Mutating a minibinder against a Labrys DUF992 protein

The starting design was a 73-residue minibinder with one strand paired to a strand of its target, a DUF992 domain-containing protein from Labrys, and a helix lying across the adjoining sheet. All structures here were computed, and the binding changes come from a model's assessment of each interface, not from measurements.

Target sequence: MAADHARFDRGPALTGTGLLCAGLFALMLGTDPAAAAPRFVNCGGAAMLGAALLNCSHLAPAKPAQLCNFSWSLLQVGNVPQVVSGSFLLPPGASNAQVYQGAGYVAALASPVILCQDQN

Starting binder: QSRREELRETLEEILEEAEEKGFESPEEFLEYIEAILKEINGKDYYFANAFEDEDEEEYLAFMMNLRVILLSQ

The predicted pose of the binder on its target:
Amino acid sequence: MAADHARFDRGPALTGTGLLCAGLFALMLGTDPAAAAPRFVNCGGAAMLGAALLNCSHLAPAKPAQLCNFSWSLLQVGNVPQVVSGSFLLPPGASNAQVYQGAGYVAALASPVILCQDQN
Amino acid sequence: QSRREELRETLEEILEEAEEKGFESPEEFLEYIEAILKEINGKDYYFANAFEDEDEEEYLAFMMNLRVILLSQ
């Protein structure tokens, strides 16, 4: 449940700064590129009524097309889990473009993971 | 090449630790993964979704999805 993972780490009284240890933070602090790499793609996914849909927008029309890969855990009719994956190319200025559609799904088990890069 | 193998082993260890212990900041965790991928493949990657899953089952499913994506890179 929410009480014992991610944002609810049961760290010390220091506001749950927990065990985000050594390896994870040290490298990020050393590079600190977070402010320099804005997200160009925004996606929303839903699984209901027998279908799963993934729609995305390319939010930076002056940047090149984005090549993205995704992985998404879905629940099939009959309550059988399945991971679906694929890739898509999202041209600049795309608005709520459907990048995945699949039938036979009744729910999403988690948010999709979507990893993008500039198309070279 | 041995540097790339080291980085992939490090990535696996990071994923295992995150699955067992969680992480405090999803954004910082994913940015750390992005930095490792850049070192492995020489490309600038970014994750296009926010981590919003809160319960343990959703979290573990998200981590499995992450593994699938990373194995394809």

Binder Tyr46 and Ala48 made backbone hydrogen bonds with target Cys116 and Ile114. Binder Phe47, Phe62, Leu66 and Ile69 covered a hydrophobic patch formed by target Val113 and Leu115, while binder Asn65 hydrogen-bonded to target Ser71 and Ser73.

1. Given phenylalanine 62 to tyrosine, in the third helix, the variant was expected to bind better than the starting design. The ring kept target Val113 and added Ser111 as the pose shifted. Tyrosine plausibly suits this border between nonpolar and polar surface, though binder Glu27 also gained a salt bridge to target Arg39. This became the incumbent, the base for further mutations.

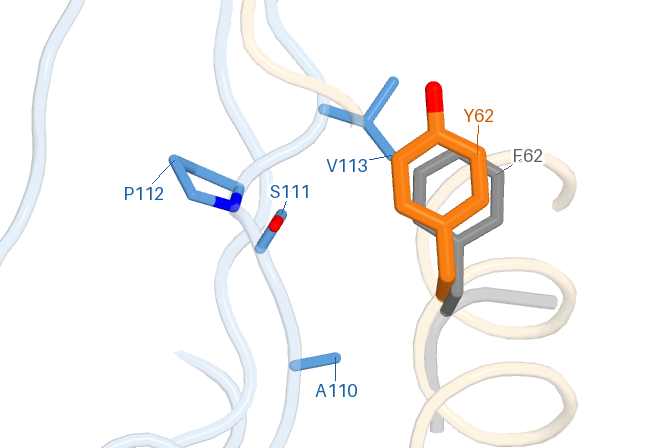
Phenylalanine 62 (gray) to tyrosine (orange), with target Ala110, Ser111, Pro112 and Val113 in blue. The close-ups each come from a single predicted structure, whose polar contacts are dashed; the text follows the consensus of the predictions, so the two can differ.

2. The binder with tyrosine 46 to phenylalanine, in the strand, was predicted to underperform the incumbent. It kept the backbone bond to target Cys116 and the contact with Phe40, and added packing against Val41, Gln66 and Cys116. Those contacts do not explain the decline.

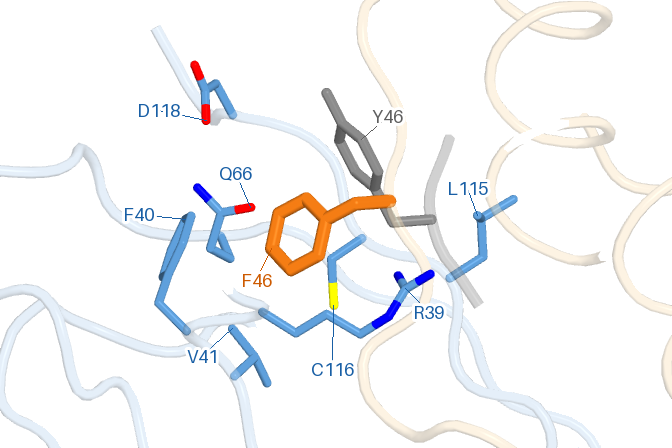
Tyrosine 46 to phenylalanine, with target Phe40, Val41, Gln66 and Cys116.

3. Introducing tyrosine 59 to arginine, in the third helix, gave a predicted improvement in binding. Neither side chain touched the target consistently, so the effect may have been indirect; elsewhere, binder Asn49 gained contact with target Asn42. The incumbent now carried both Arg59 and Tyr62.

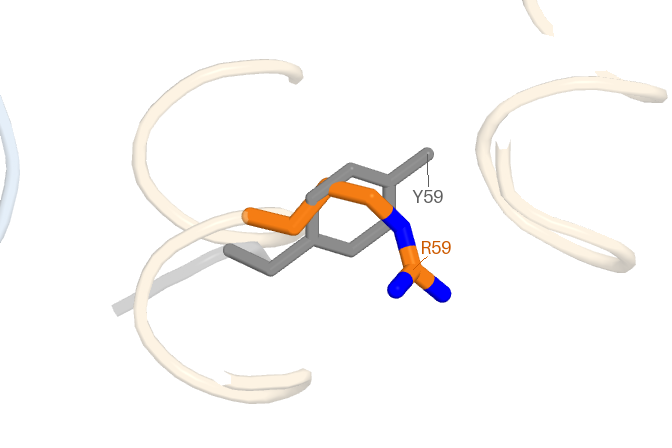
Tyrosine 59 to arginine, with no target residue near enough to draw.

4. With phenylalanine 47 to tryptophan, in the strand, binding was expected to fall short of the incumbent's. Tryptophan still met target Val113 and Leu115 and added Ile114, but the pose moved. Target Arg39 lost both its hydrogen bond to this residue's backbone and its salt bridge to binder Glu34, suggesting that the larger ring fitted only at their expense.

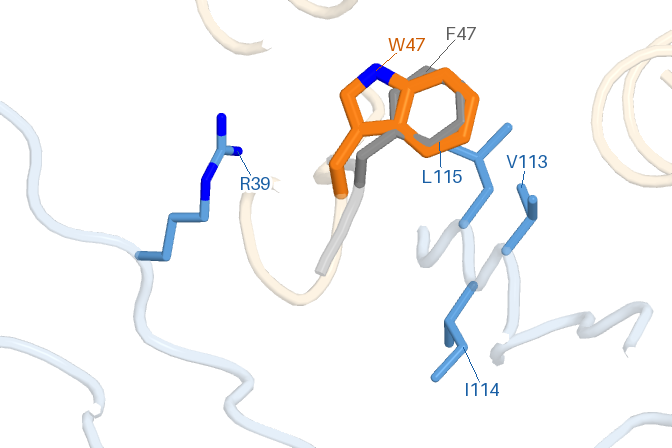
Phenylalanine 47 to tryptophan, overlaid on the new pose, with target Arg39, Val113 and Leu115.

5. The binder carrying alanine 61 to tryptophan, in the third helix, roughly matched the incumbent in predicted binding. Alanine had only grazed the surface, whereas tryptophan lay against target Ser73, Pro81 and Leu109. Covering more of this area brought no evident benefit.

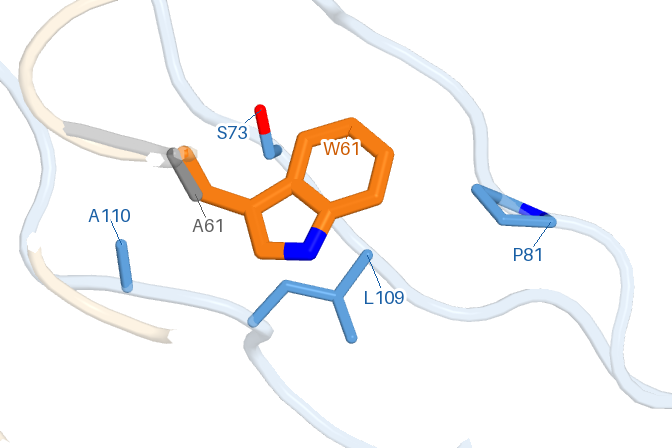
Alanine 61 to tryptophan, with target Ser73, Pro81, Leu109 and Ala110.

6. Changing alanine 48 to aspartate, in the strand, produced no real shift in modelled binding. The backbone bond to target Ile114 and packing against Val41 and Ile114 survived, and Cys43 joined the contacts. Strand pairing uses main-chain atoms, which may explain why a charge was tolerated.

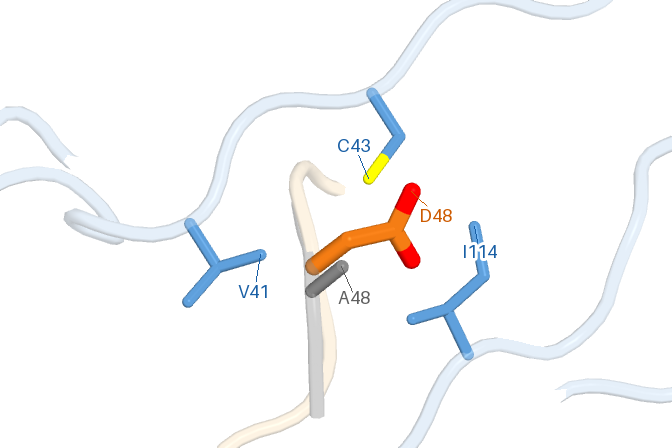
Alanine 48 to aspartate, with target Val41, Cys43 and Ile114.

7. Given glutamate 31 to tryptophan, in the second helix, the variant was expected to bind about as well as the incumbent. A glancing contact with target Arg39 became packing against Ala36 and Arg39. Aromatic rings often sit well beside arginine, but here that apparently added little.

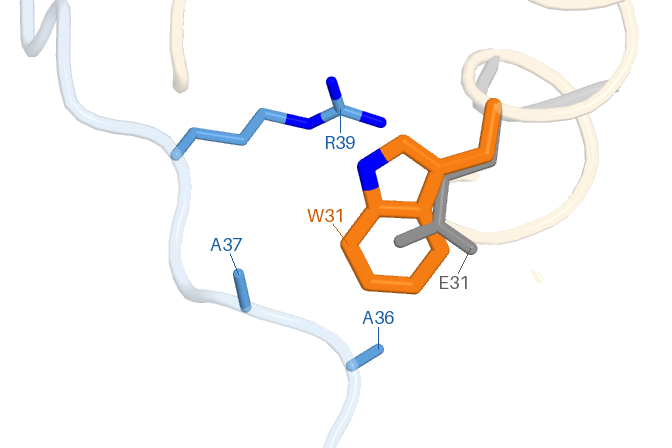
Glutamate 31 to tryptophan, overlaid on the new pose, with target Ala36, Ala37 and Arg39.

8. The binder with tyrosine 46 to isoleucine came out about level with the incumbent in the predictions. It traded target Gln66 for Arg39 while keeping Phe40 and the backbone bond to Cys116. This strand position therefore did not seem to need an aromatic ring.

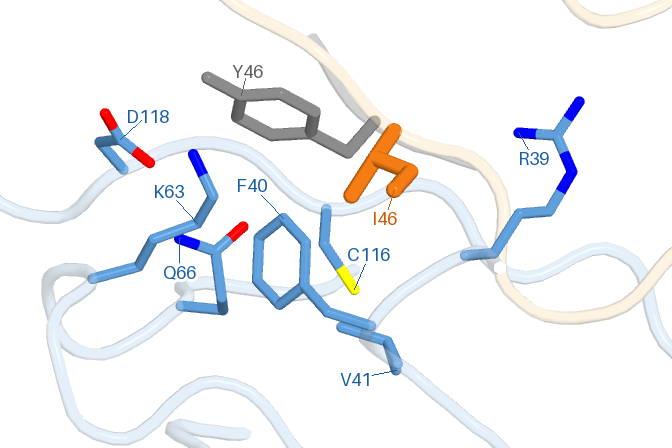
Tyrosine 46 to isoleucine, with target Arg39, Phe40, Gln66 and Cys116.

9. Introducing tyrosine 62 to asparagine brought a decline in computed binding. The shorter side chain scarcely reached target Ser111 and Val113, the pose shifted, and binder Leu66 also lost target Val113. Together with round 1, this suggests that a polar group helped here only with a ring's reach and packing.

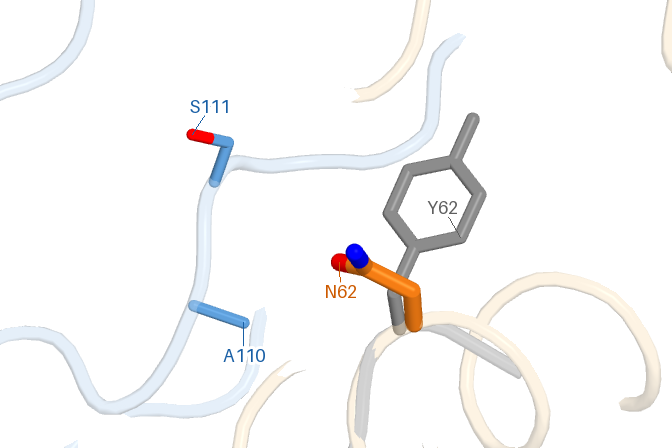
Tyrosine 62 to asparagine, overlaid on the new pose, with target Ala110 and Ser111.

10. With glutamate 54 to arginine, in a loop, the variant was expected to roughly equal the incumbent. Glutamate's hydrogen bond to target Ser111 disappeared, and arginine found no lasting partner. The backbone of binder Glu52 picked up that serine instead, perhaps compensating.

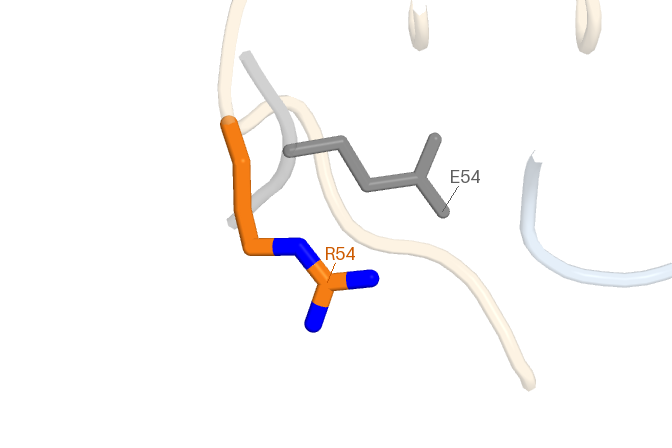
Glutamate 54 to arginine, overlaid on the new pose, with no target residue near enough to draw.

11. The binder with tyrosine 45 to histidine, in the loop before the strand, was predicted to trail the incumbent by a wide margin. Histidine touched the same target residues, Leu115 and Gln117, but the pose changed. A smaller, more polar ring probably covers the leucine less well.

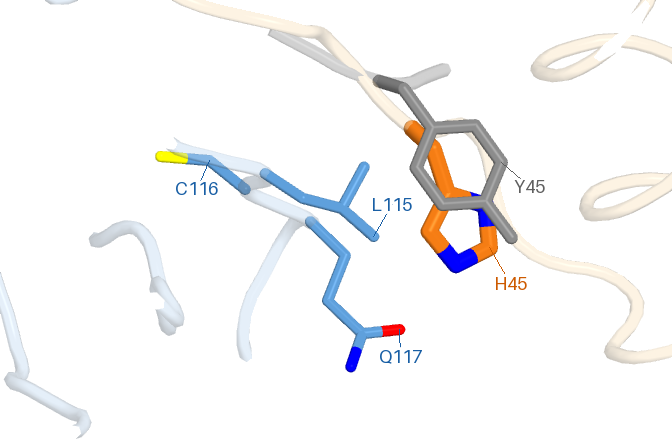
Tyrosine 45 to histidine, with target Leu115, Cys116 and Gln117.

12. Mutating lysine 43 to arginine, in the same loop, weakened predicted binding. Both side chains merely brushed target Gln117, so there was no obvious local cause. The binder did move, and its Asn49 lost a backbone bond to target Val41 and packing against Asn42.

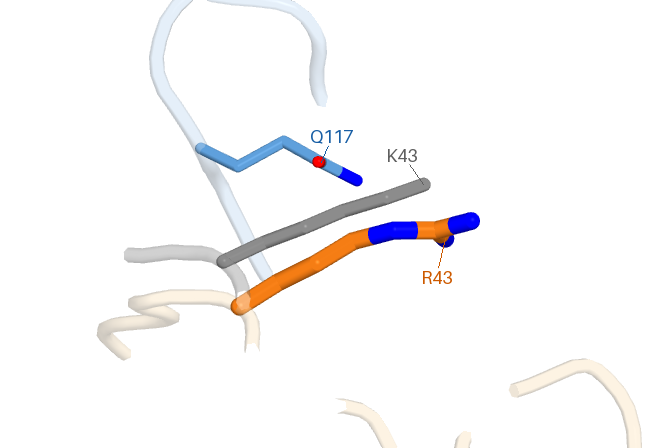
Lysine 43 to arginine, with target Gln117.

13. Given glutamate 34 to aspartate, in the second helix, binding was expected to fall far below the incumbent's. Glutamate had formed a salt bridge with target Arg39; aspartate lost it and only skimmed Leu115. The pose shifted, and binder Asn49 again lost its bond to target Val41. Aspartate has the same charge but is one methylene shorter, so reach probably mattered.

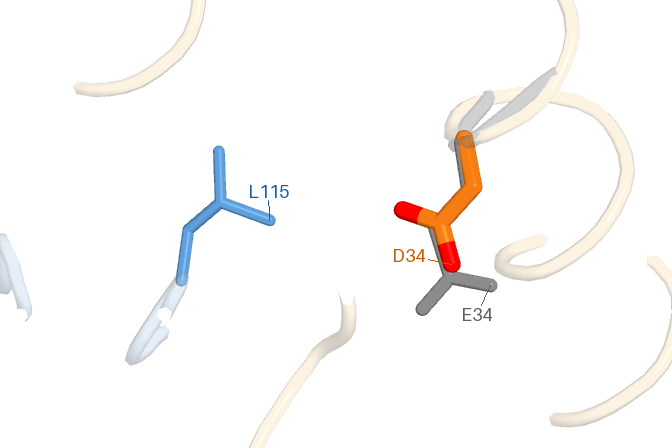
Glutamate 34 to aspartate, overlaid on the new pose, with target Leu115.

14. The binder with tyrosine 45 to serine greatly underperformed the incumbent in the predictions. Tyrosine had rested against target Leu115 and Gln117, whereas the variant could not be placed reliably, leaving its contacts unknown. As in round 11, the likely lesson is that this site needs a large ring.

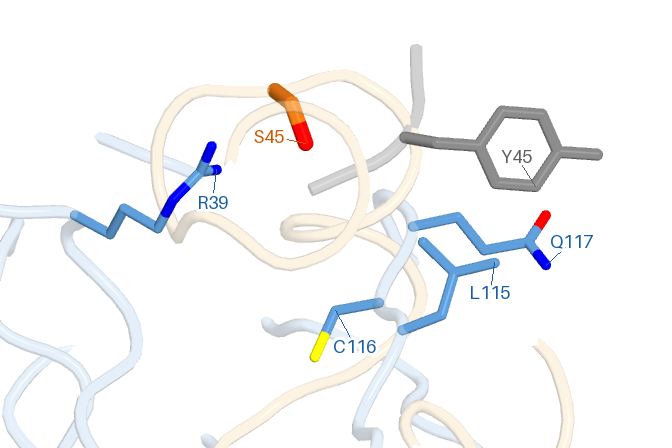
Tyrosine 45 to serine, overlaid on the earlier pose, with target Arg39, Leu115 and Gln117.

15. Introducing leucine 66 to tryptophan, in the third helix, caused a large drop in predicted binding. Both residues contacted target Val113, while binder Asn49 lost its hydrogen bond to the backbone of target Cys43. Crowding around the valine is plausible, but the contacts do not account for so big a loss.

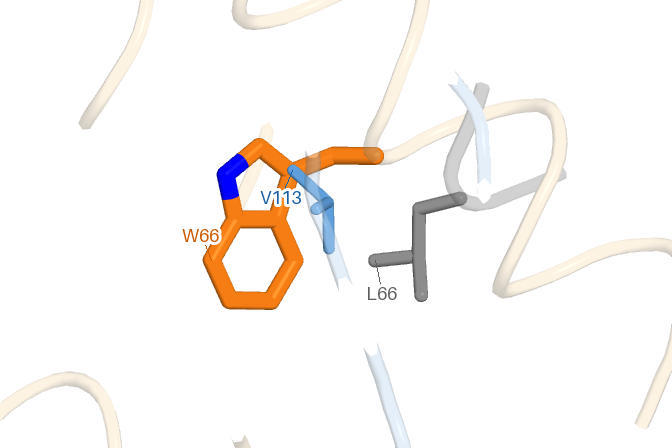
Leucine 66 to tryptophan, with target Val113.

16. With glutamate 31 to glutamine, the variant was expected to bind much like the incumbent. The pose shifted, but the residue remained peripheral, lightly touching target Ala36 and Arg39. Taken with round 7, neither charge nor size appeared important here.

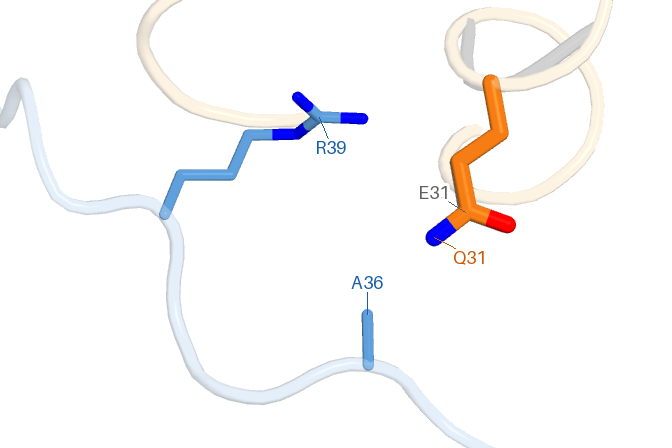
Glutamate 31 to glutamine, overlaid on the new pose, with target Ala36 and Arg39.

17. The binder with tyrosine 46 to glutamine essentially matched the incumbent in modelled binding. Glutamine kept the pairing with target Cys116 and hydrogen-bonded to Gln66 and the backbones of Phe40 and Val41. In the altered pose, however, binder Asn49 lost its bonds to target Val41 and Cys43, possibly cancelling the gain.

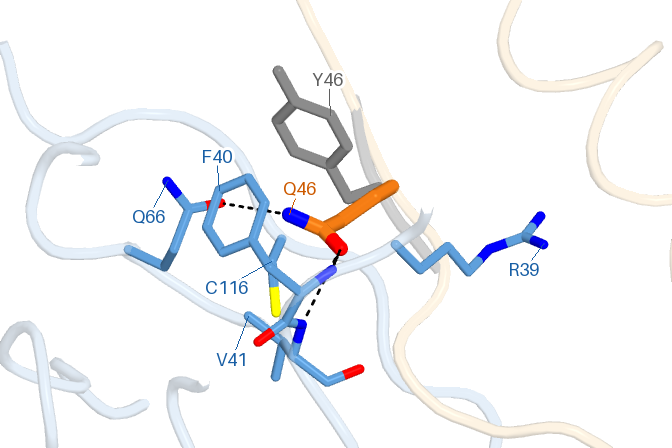
Tyrosine 46 to glutamine, overlaid on the new pose, with target Phe40, Val41, Gln66 and Cys116.

18. Changing valine 68 to leucine, in the third helix, left predicted binding about the same. Valine had sat against target Ser71, while leucine made only faint contact with Ser71 and Val83. Close packing here seemed to matter little.

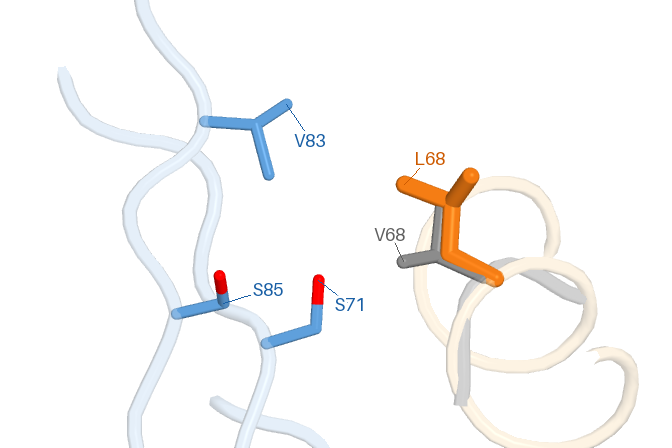
Valine 68 to leucine, with target Ser71, Val83 and Ser85.

The best design came from round 3 and combined phenylalanine 62 to tyrosine with tyrosine 59 to arginine. It was predicted to bind far better than the starting design, with a confidently modelled interface.

Final binder: QSRREELRETLEEILEEAEEKGFESPEEFLEYIEAILKEINGKDYYFANAFEDEDEEERLAYMMNLRVILLSQ

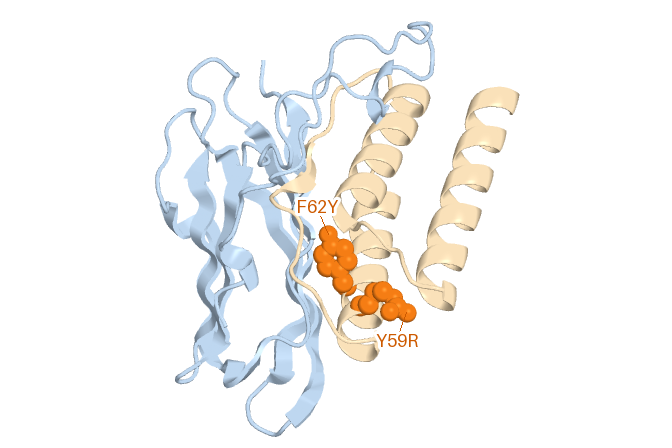
The final complex, with the target pale blue, the binder pale orange, and binder Arg59 and Tyr62 as orange spheres.

Against this target, the predictions favored a binder strand paired through positions 46 and 48 to target Cys116 and Ile114, with well-sized side chains over target Val113 and Leu115. On the binder, that meant tyrosine at 45 and 62, phenylalanine at 47 and leucine at 66. They also favored glutamate at 34, long enough to reach target Arg39, and arginine at 59, despite its lack of steady contact. Binder Asn49, Asn65 and Ile69 were closely engaged too, but were never varied.

The changes to avoid, by these predictions, were smaller polar residues at 45 or 62, tryptophan at 47 or 66, and aspartate at 34, along with two less easily explained ones, arginine at 43 and phenylalanine at 46. Binder positions 31, 48, 54, 61 and 68 tolerated the mutations tried, and 46 accepted isoleucine or glutamine, but extra contacts at such sites did not improve predicted binding.